# Antibody heavy-chain edits at the interface with a STAS domain-containing protein

The target was a STAS domain-containing protein from Rhizobiaceae: MTVSVVDNSIRLTGPCGVEEVETLVGYMDLHPDLYIDLSAATTIHTALWQAMMVFRPSIRGTPASSSISDKVFAELTANLGESR

The starting antibody Fv, numbered sequentially along each chain, was: VH: EVQLVESGGGLVQPGGSLRLSCAASGFHIMFRTMNWVRQAPGKGLEWVGEIGPFYKGGTTHYAESVKGRFTISRDDSKNSLYLQMNSLKTEDTAVYYCARMYFLASDGRLHYEGLDPWGQGTTVTVSS VL: DIVMTQTPLSLSVTPGQPASISCKSSQSLVDSYGTNDLNWVLQKPGQSPQRLIYEASNRASGVPDRFSGSGSGTDFTLKISRVEAEDVGVYYCMQIYGLITFGQGTKLEIK

All structures and binding effects described here were predicted by computation, and none was measured.

## The heavy-chain loops and the target's helices

The first mutant, heavy p.Tyr55Arg, was predicted to be damaging. In CDR-H2, heavy Tyr55 had rested against target Val18, Val21, Glu22 and Ala47, whereas the arginine mutant could not be placed reliably. Although the glutamate offered an opposite charge, a flexible, charged side chain probably suited this largely nonpolar patch less well than a ring.

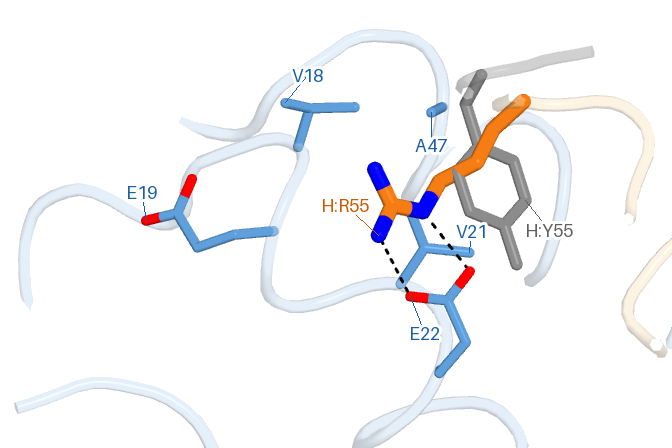
Heavy p.Tyr55Arg is shown near target Val18, Val21, Glu22 and Ala47, with the old side chain gray, the new one orange and target residues blue. These views use one predicted model apiece and draw its polar contacts as dashes; some don't hold up in repeat predictions, and the text doesn't count them.

With heavy p.His28Tyr + p.Met30Asn + p.Tyr55Arg, the modelled interface deteriorated sharply. In CDR-H1, heavy His28 had lain against target Val54, and heavy Met30 had grazed target Gln50 and Val54. No dependable binding geometry emerged. The CDR-H1 edits seemed to add to the cost of the arginine, but their shares could not be separated.

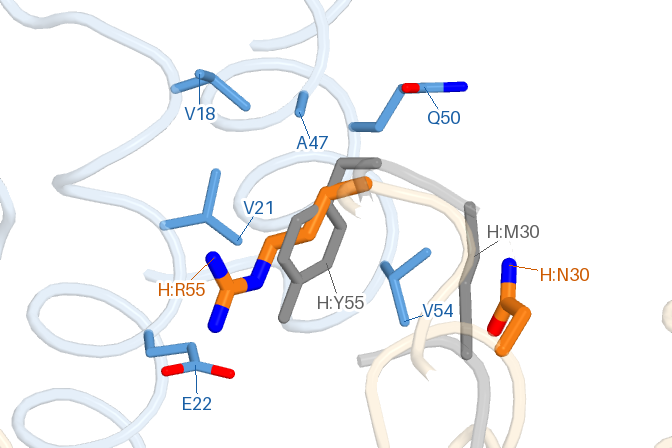
Heavy p.Tyr55Arg + p.Met30Asn is overlaid on the earlier design's pose, near target Val18, Glu22, Gln50 and Val54.

Heavy p.Phe31Met + p.Arg32Met + p.Ser106Val was predicted to be severely damaging. Heavy Phe31 had sat among target Val25, Ala51, Val54 and Phe55, heavy Arg32 had formed a salt bridge with target Asp29, and heavy Ser106 in CDR-H3 had brushed target Tyr27 and Leu30. Removing a ring from that hydrophobic cluster was a plausible cause, though the edits came together and the mutant's placement was uncertain.

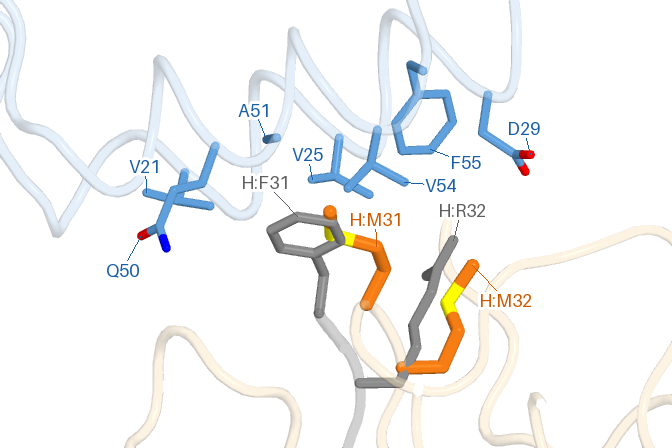
Heavy p.Phe31Met + p.Arg32Met is shown with target Val25, Asp29, Ala51, Val54 and Phe55.

The edit heavy p.Tyr112Phe made the modelled interface deteriorate. In CDR-H3, heavy Tyr112 had hydrogen-bonded to target Glu22. The mutant had no trustworthy pose, but phenylalanine lacks only the hydroxyl, which suggested that this bond mattered.

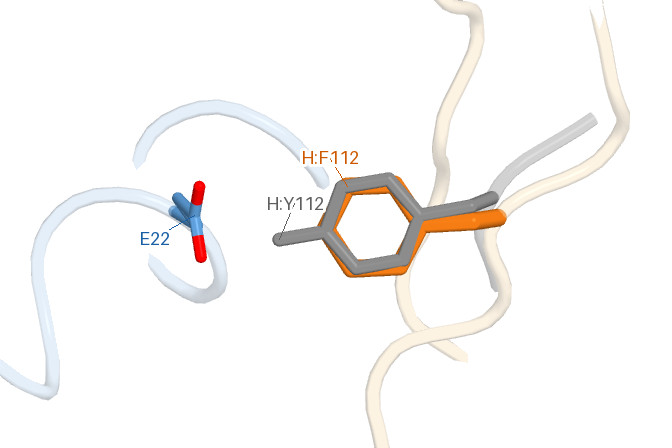
Heavy p.Tyr112Phe is shown beside target Glu22.

A large deterioration of the modelled interface followed heavy p.Gly108Ile. This CDR-H3 glycine had only skimmed target Met1 and Tyr27, so its contacts explained little, and the mutant's orientation was unresolved. A bulky, branched residue may have crowded the loop or opposed a backbone shape that glycine adopts easily.

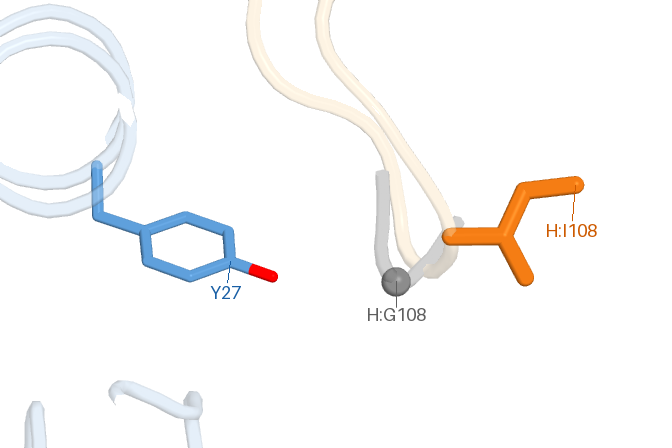
Heavy p.Gly108Ile is shown beside target Tyr27.

For heavy p.Phe31Asn + p.Arg32Lys + p.Leu104Tyr, the predicted damage was severe. The edits put a small polar residue in place of the ring in the hydrophobic cluster, shortened the partner of target Asp29, and enlarged a CDR-H3 residue that had leaned on target Leu30. No reliable complex was obtained. Loss of heavy Phe31 was again a suspect, without being isolated.

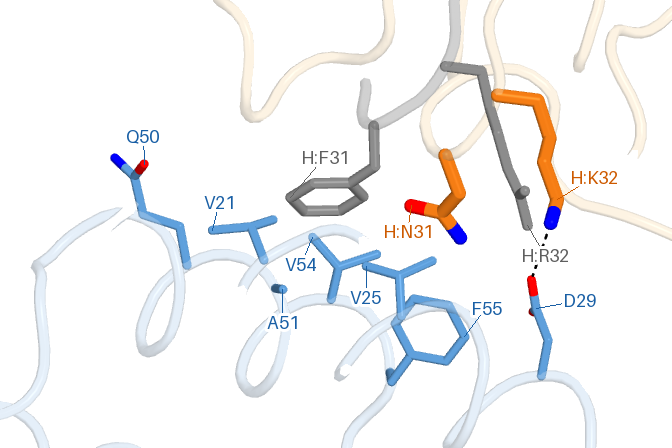
Heavy p.Phe31Asn + p.Arg32Lys is shown with target Val25, Asp29, Ala51, Val54 and Phe55.

## Around target Glu22

Heavy p.Tyr112Asn was predicted to be damaging. The hydrogen bond to target Glu22 disappeared, and asparagine found no lasting partner on the target. Heavy His28 gained contact with target Phe55, but heavy Phe103 lost target Val25, and heavy Ala105 lost target Thr23 and Gly26. Together with the phenylalanine result, this implied that the position needed both tyrosine's reach and its hydroxyl. The starting design remained the running best.

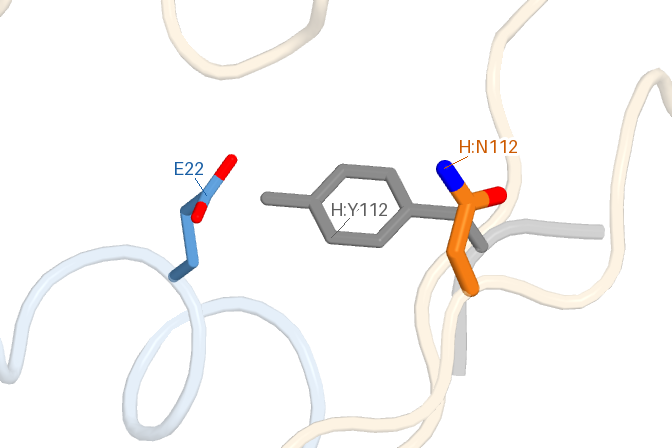
Heavy p.Tyr112Asn is shown beside target Glu22.

With heavy p.Leu110Val, the modelled interface improved, and this mutant became the running best. Leucine at this CDR-H3 position had contacted target Glu22, while valine met both Glu22 and Thr23. The backbone of heavy Gly108 also gained a hydrogen bond to target Tyr27, and heavy Tyr112 now packed against target Glu22. The shorter side chain perhaps let the loop settle closer to the helix.

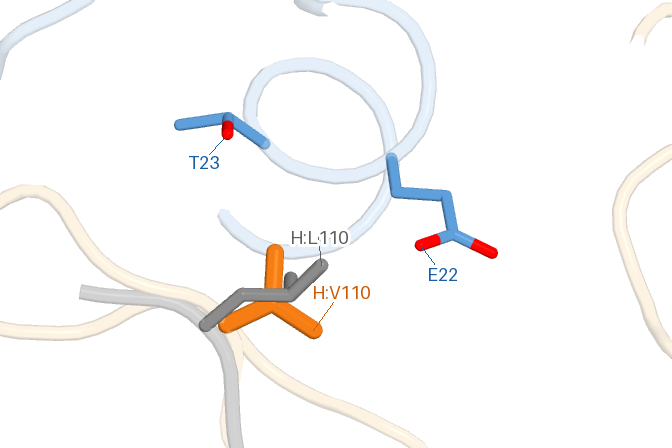
Heavy p.Leu110Val is shown with target Glu22 and Thr23.

Heavy p.Tyr55Phe was predicted to be advantageous and was carried forward. Both rings lay against target Val18, Val21 and Glu22, and heavy Leu104 lost its contact with target Leu30, so the contacts did not account for the gain. Phenylalanine may have avoided the cost of partly burying a hydroxyl near the valines.

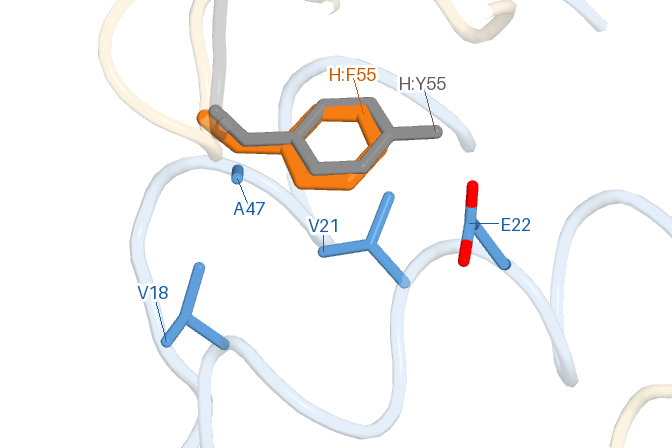
Heavy p.Tyr55Phe is shown with target Val18, Val21, Glu22 and Ala47.

## The aromatic contacts and target Asp29

Heavy p.Arg32Tyr was predicted to be tolerated, with essentially no change, and was not retained. The salt bridge to target Asp29 gave way to glancing contact with target Val25 and Asp29, while heavy Phe55 lost target Val18. The charge pair apparently contributed little overall, as is common where water competes for both partners.

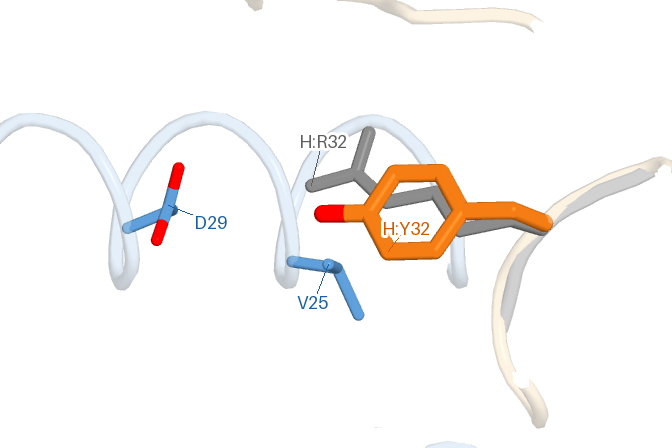
Heavy p.Arg32Tyr is shown with target Val25 and Asp29.

After heavy p.Phe103Trp, the modelled interface deteriorated. This CDR-H3 phenylalanine had covered target Glu22, Val25 and Gly26. Tryptophan kept only Glu22, adding a hydrogen bond to its backbone, and heavy Val110 lost target Thr23. The larger ring probably fitted the helix less closely, at a cost that the new bond did not repay.

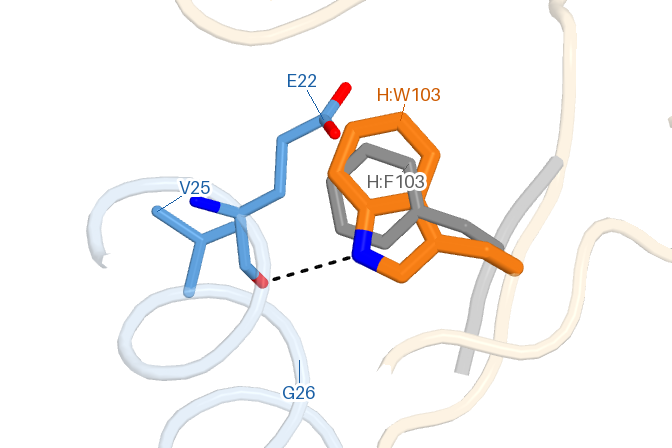
Heavy p.Phe103Trp is shown with target Glu22, Val25 and Gly26.

The edit heavy p.Phe55Leu was predicted to be highly damaging. Where the ring had spanned target Val18, Val21 and Glu22, leucine reached only Val21. Neighbouring heavy Phe54 also lost target Ala47 and Gln50, although heavy Lys56 gained packing against target Glu22. Hydrophobicity alone thus seemed insufficient, and a broad, flat ring may have helped to seat CDR-H2.

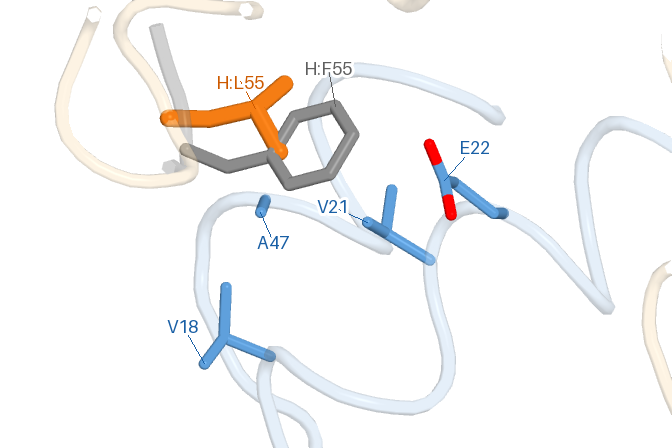
Heavy p.Phe55Leu is shown with target Val18, Val21, Glu22 and Ala47.

The modelled interface improved with heavy p.Arg32Tyr + p.Leu104Thr + p.Ser106Val, which became the running best. Heavy Tyr32 exchanged the salt bridge for a light touch on target Val25, and heavy Phe55 again lost target Val18. Neither residue at heavy position 104 held a steady contact, and both at heavy position 106 merely grazed target Tyr27. Since the tyrosine alone had been neutral, the gain presumably involved one or both CDR-H3 edits, but the contacts did not explain it.

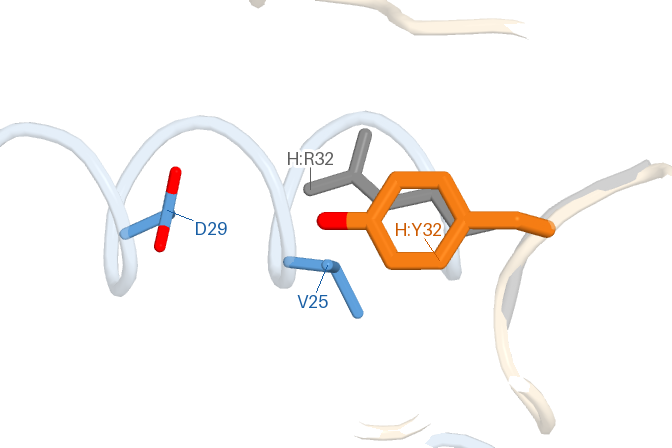
Heavy p.Arg32Tyr is shown near target Val25 and Asp29.

Heavy p.Phe54Ser + p.Phe55Leu + p.Phe103Ser was predicted to be severely damaging. Heavy Phe54 had covered target Ala47 and Gln50, heavy Phe55 had met target Val21 and Glu22, and heavy Phe103 had met target Glu22 and Val25. Without these rings the antibody could not be positioned with confidence, probably because so much nonpolar surface was gone. Only the leucine edit had been examined alone.

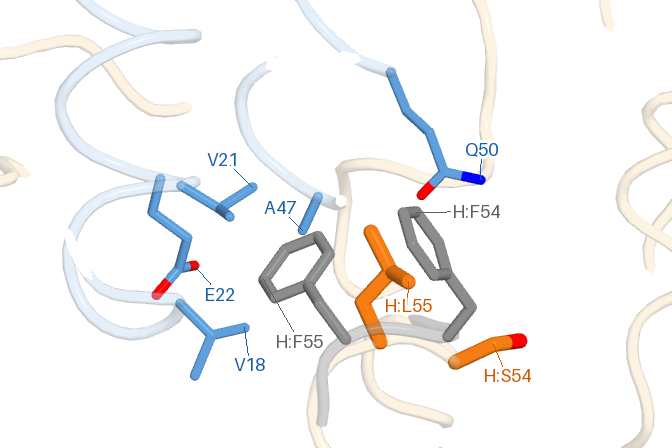
Heavy p.Phe55Leu + p.Phe54Ser is shown with target Val21, Glu22, Ala47 and Gln50.

## CDR-H3 beside target Tyr27

With heavy p.Phe103Leu + p.Asp107Phe + p.Gly108Ser, the modelled interface deteriorated greatly. Heavy Leu103 kept target Glu22 but lost Val25. Heavy Asp107 had only brushed target Met1 and Tyr27, whereas its replacement hydrogen-bonded to Tyr27 through its own backbone. Heavy Ser108 retained the backbone bond to target Tyr27, packed against target Met1 and hydrogen-bonded to the backbone of target Val3. Losing the ring, the charge or glycine's flexibility may have outweighed these additions, but no single edit could be blamed.

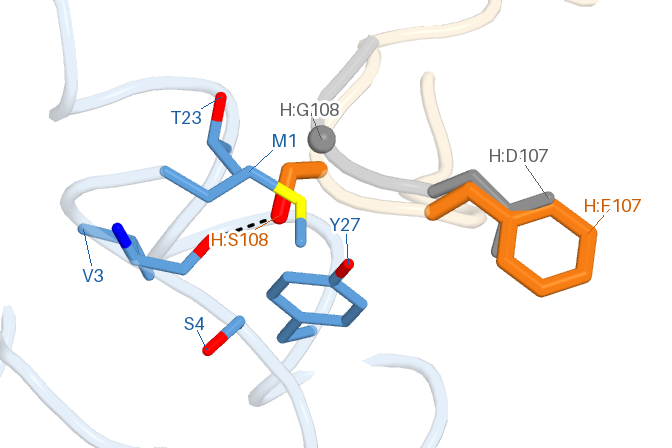
Heavy p.Gly108Ser + p.Asp107Phe is shown with target Met1, Val3 and Tyr27.

Heavy p.Ala105Leu was predicted to be damaging. Leucine kept alanine's contacts with target Thr23, Gly26 and Tyr27 and added Leu30, while heavy Tyr32 gained a hydrogen bond to target Asp29. However, the backbone bond from heavy Gly108 to target Tyr27 was lost, suggesting that the extra bulk displaced the loop.

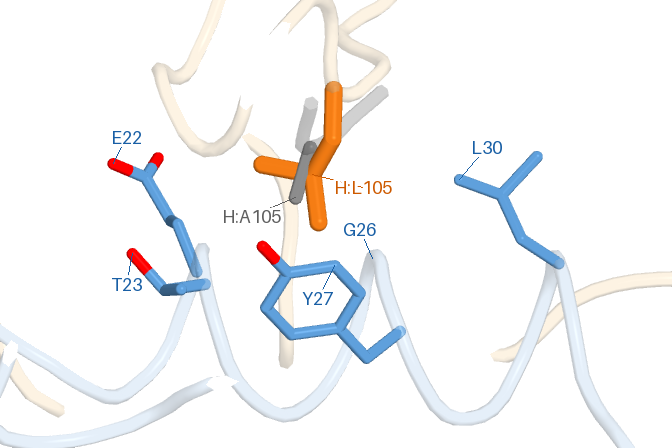
Heavy p.Ala105Leu is shown with target Thr23, Gly26, Tyr27 and Leu30.

## The interface as a whole

The best design overall carried heavy p.Arg32Tyr + p.Tyr55Phe + p.Leu104Thr + p.Ser106Val + p.Leu110Val. Its interface was modelled with confidence and was predicted to be greatly improved over the start.

Its sequence was: VH: EVQLVESGGGLVQPGGSLRLSCAASGFHIMFYTMNWVRQAPGKGLEWVGEIGPFFKGGTTHYAESVKGRFTISRDDSKNSLYLQMNSLKTEDTAVYYCARMYFTAVDGRVHYEGLDPWGQGTTVTVSS VL: DIVMTQTPLSLSVTPGQPASISCKSSQSLVDSYGTNDLNWVLQKPGQSPQRLIYEASNRASGVPDRFSGSGSGTDFTLKISRVEAEDVGVYYCMQIYGLITFGQGTKLEIK

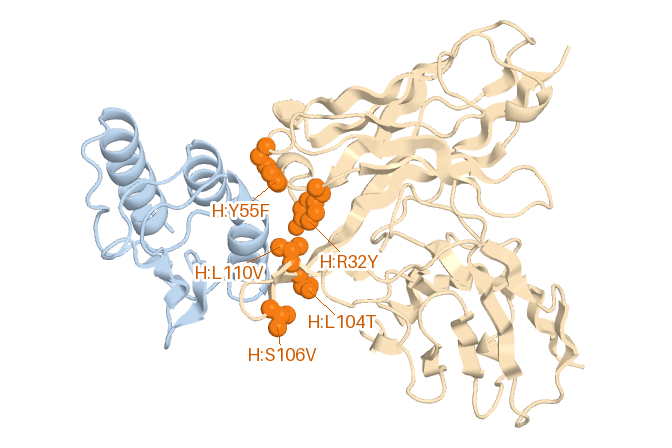
The whole final complex is shown with the target pale blue, the binder pale orange and the side chains that differ from the start as orange spheres.

The predictions favored a heavy chain that laid aromatic rings across the target's helices. Heavy Phe31 occupied the cluster of target Val25, Ala51, Val54 and Phe55, with heavy His28 and Met30 also against target Val54. Heavy Phe54 covered target Ala47 and Gln50. Phenylalanine was the best residue tried at heavy position 55, against target Val21 and Glu22, and at heavy position 103, against target Glu22 and Val25.

Around target Glu22, the favored arrangement combined a salt bridge from heavy Lys56, a hydrogen bond from heavy Tyr112 and compact packing from heavy Val110. Beside target Tyr27, the predictions favored small residues, heavy Ala105 and Gly108, whereas the salt bridge to target Asp29 appeared dispensable. They argued against removing the rings, replacing heavy Tyr112, or adding bulk at heavy positions 103, 105 and 108, even where the larger residue made new contacts.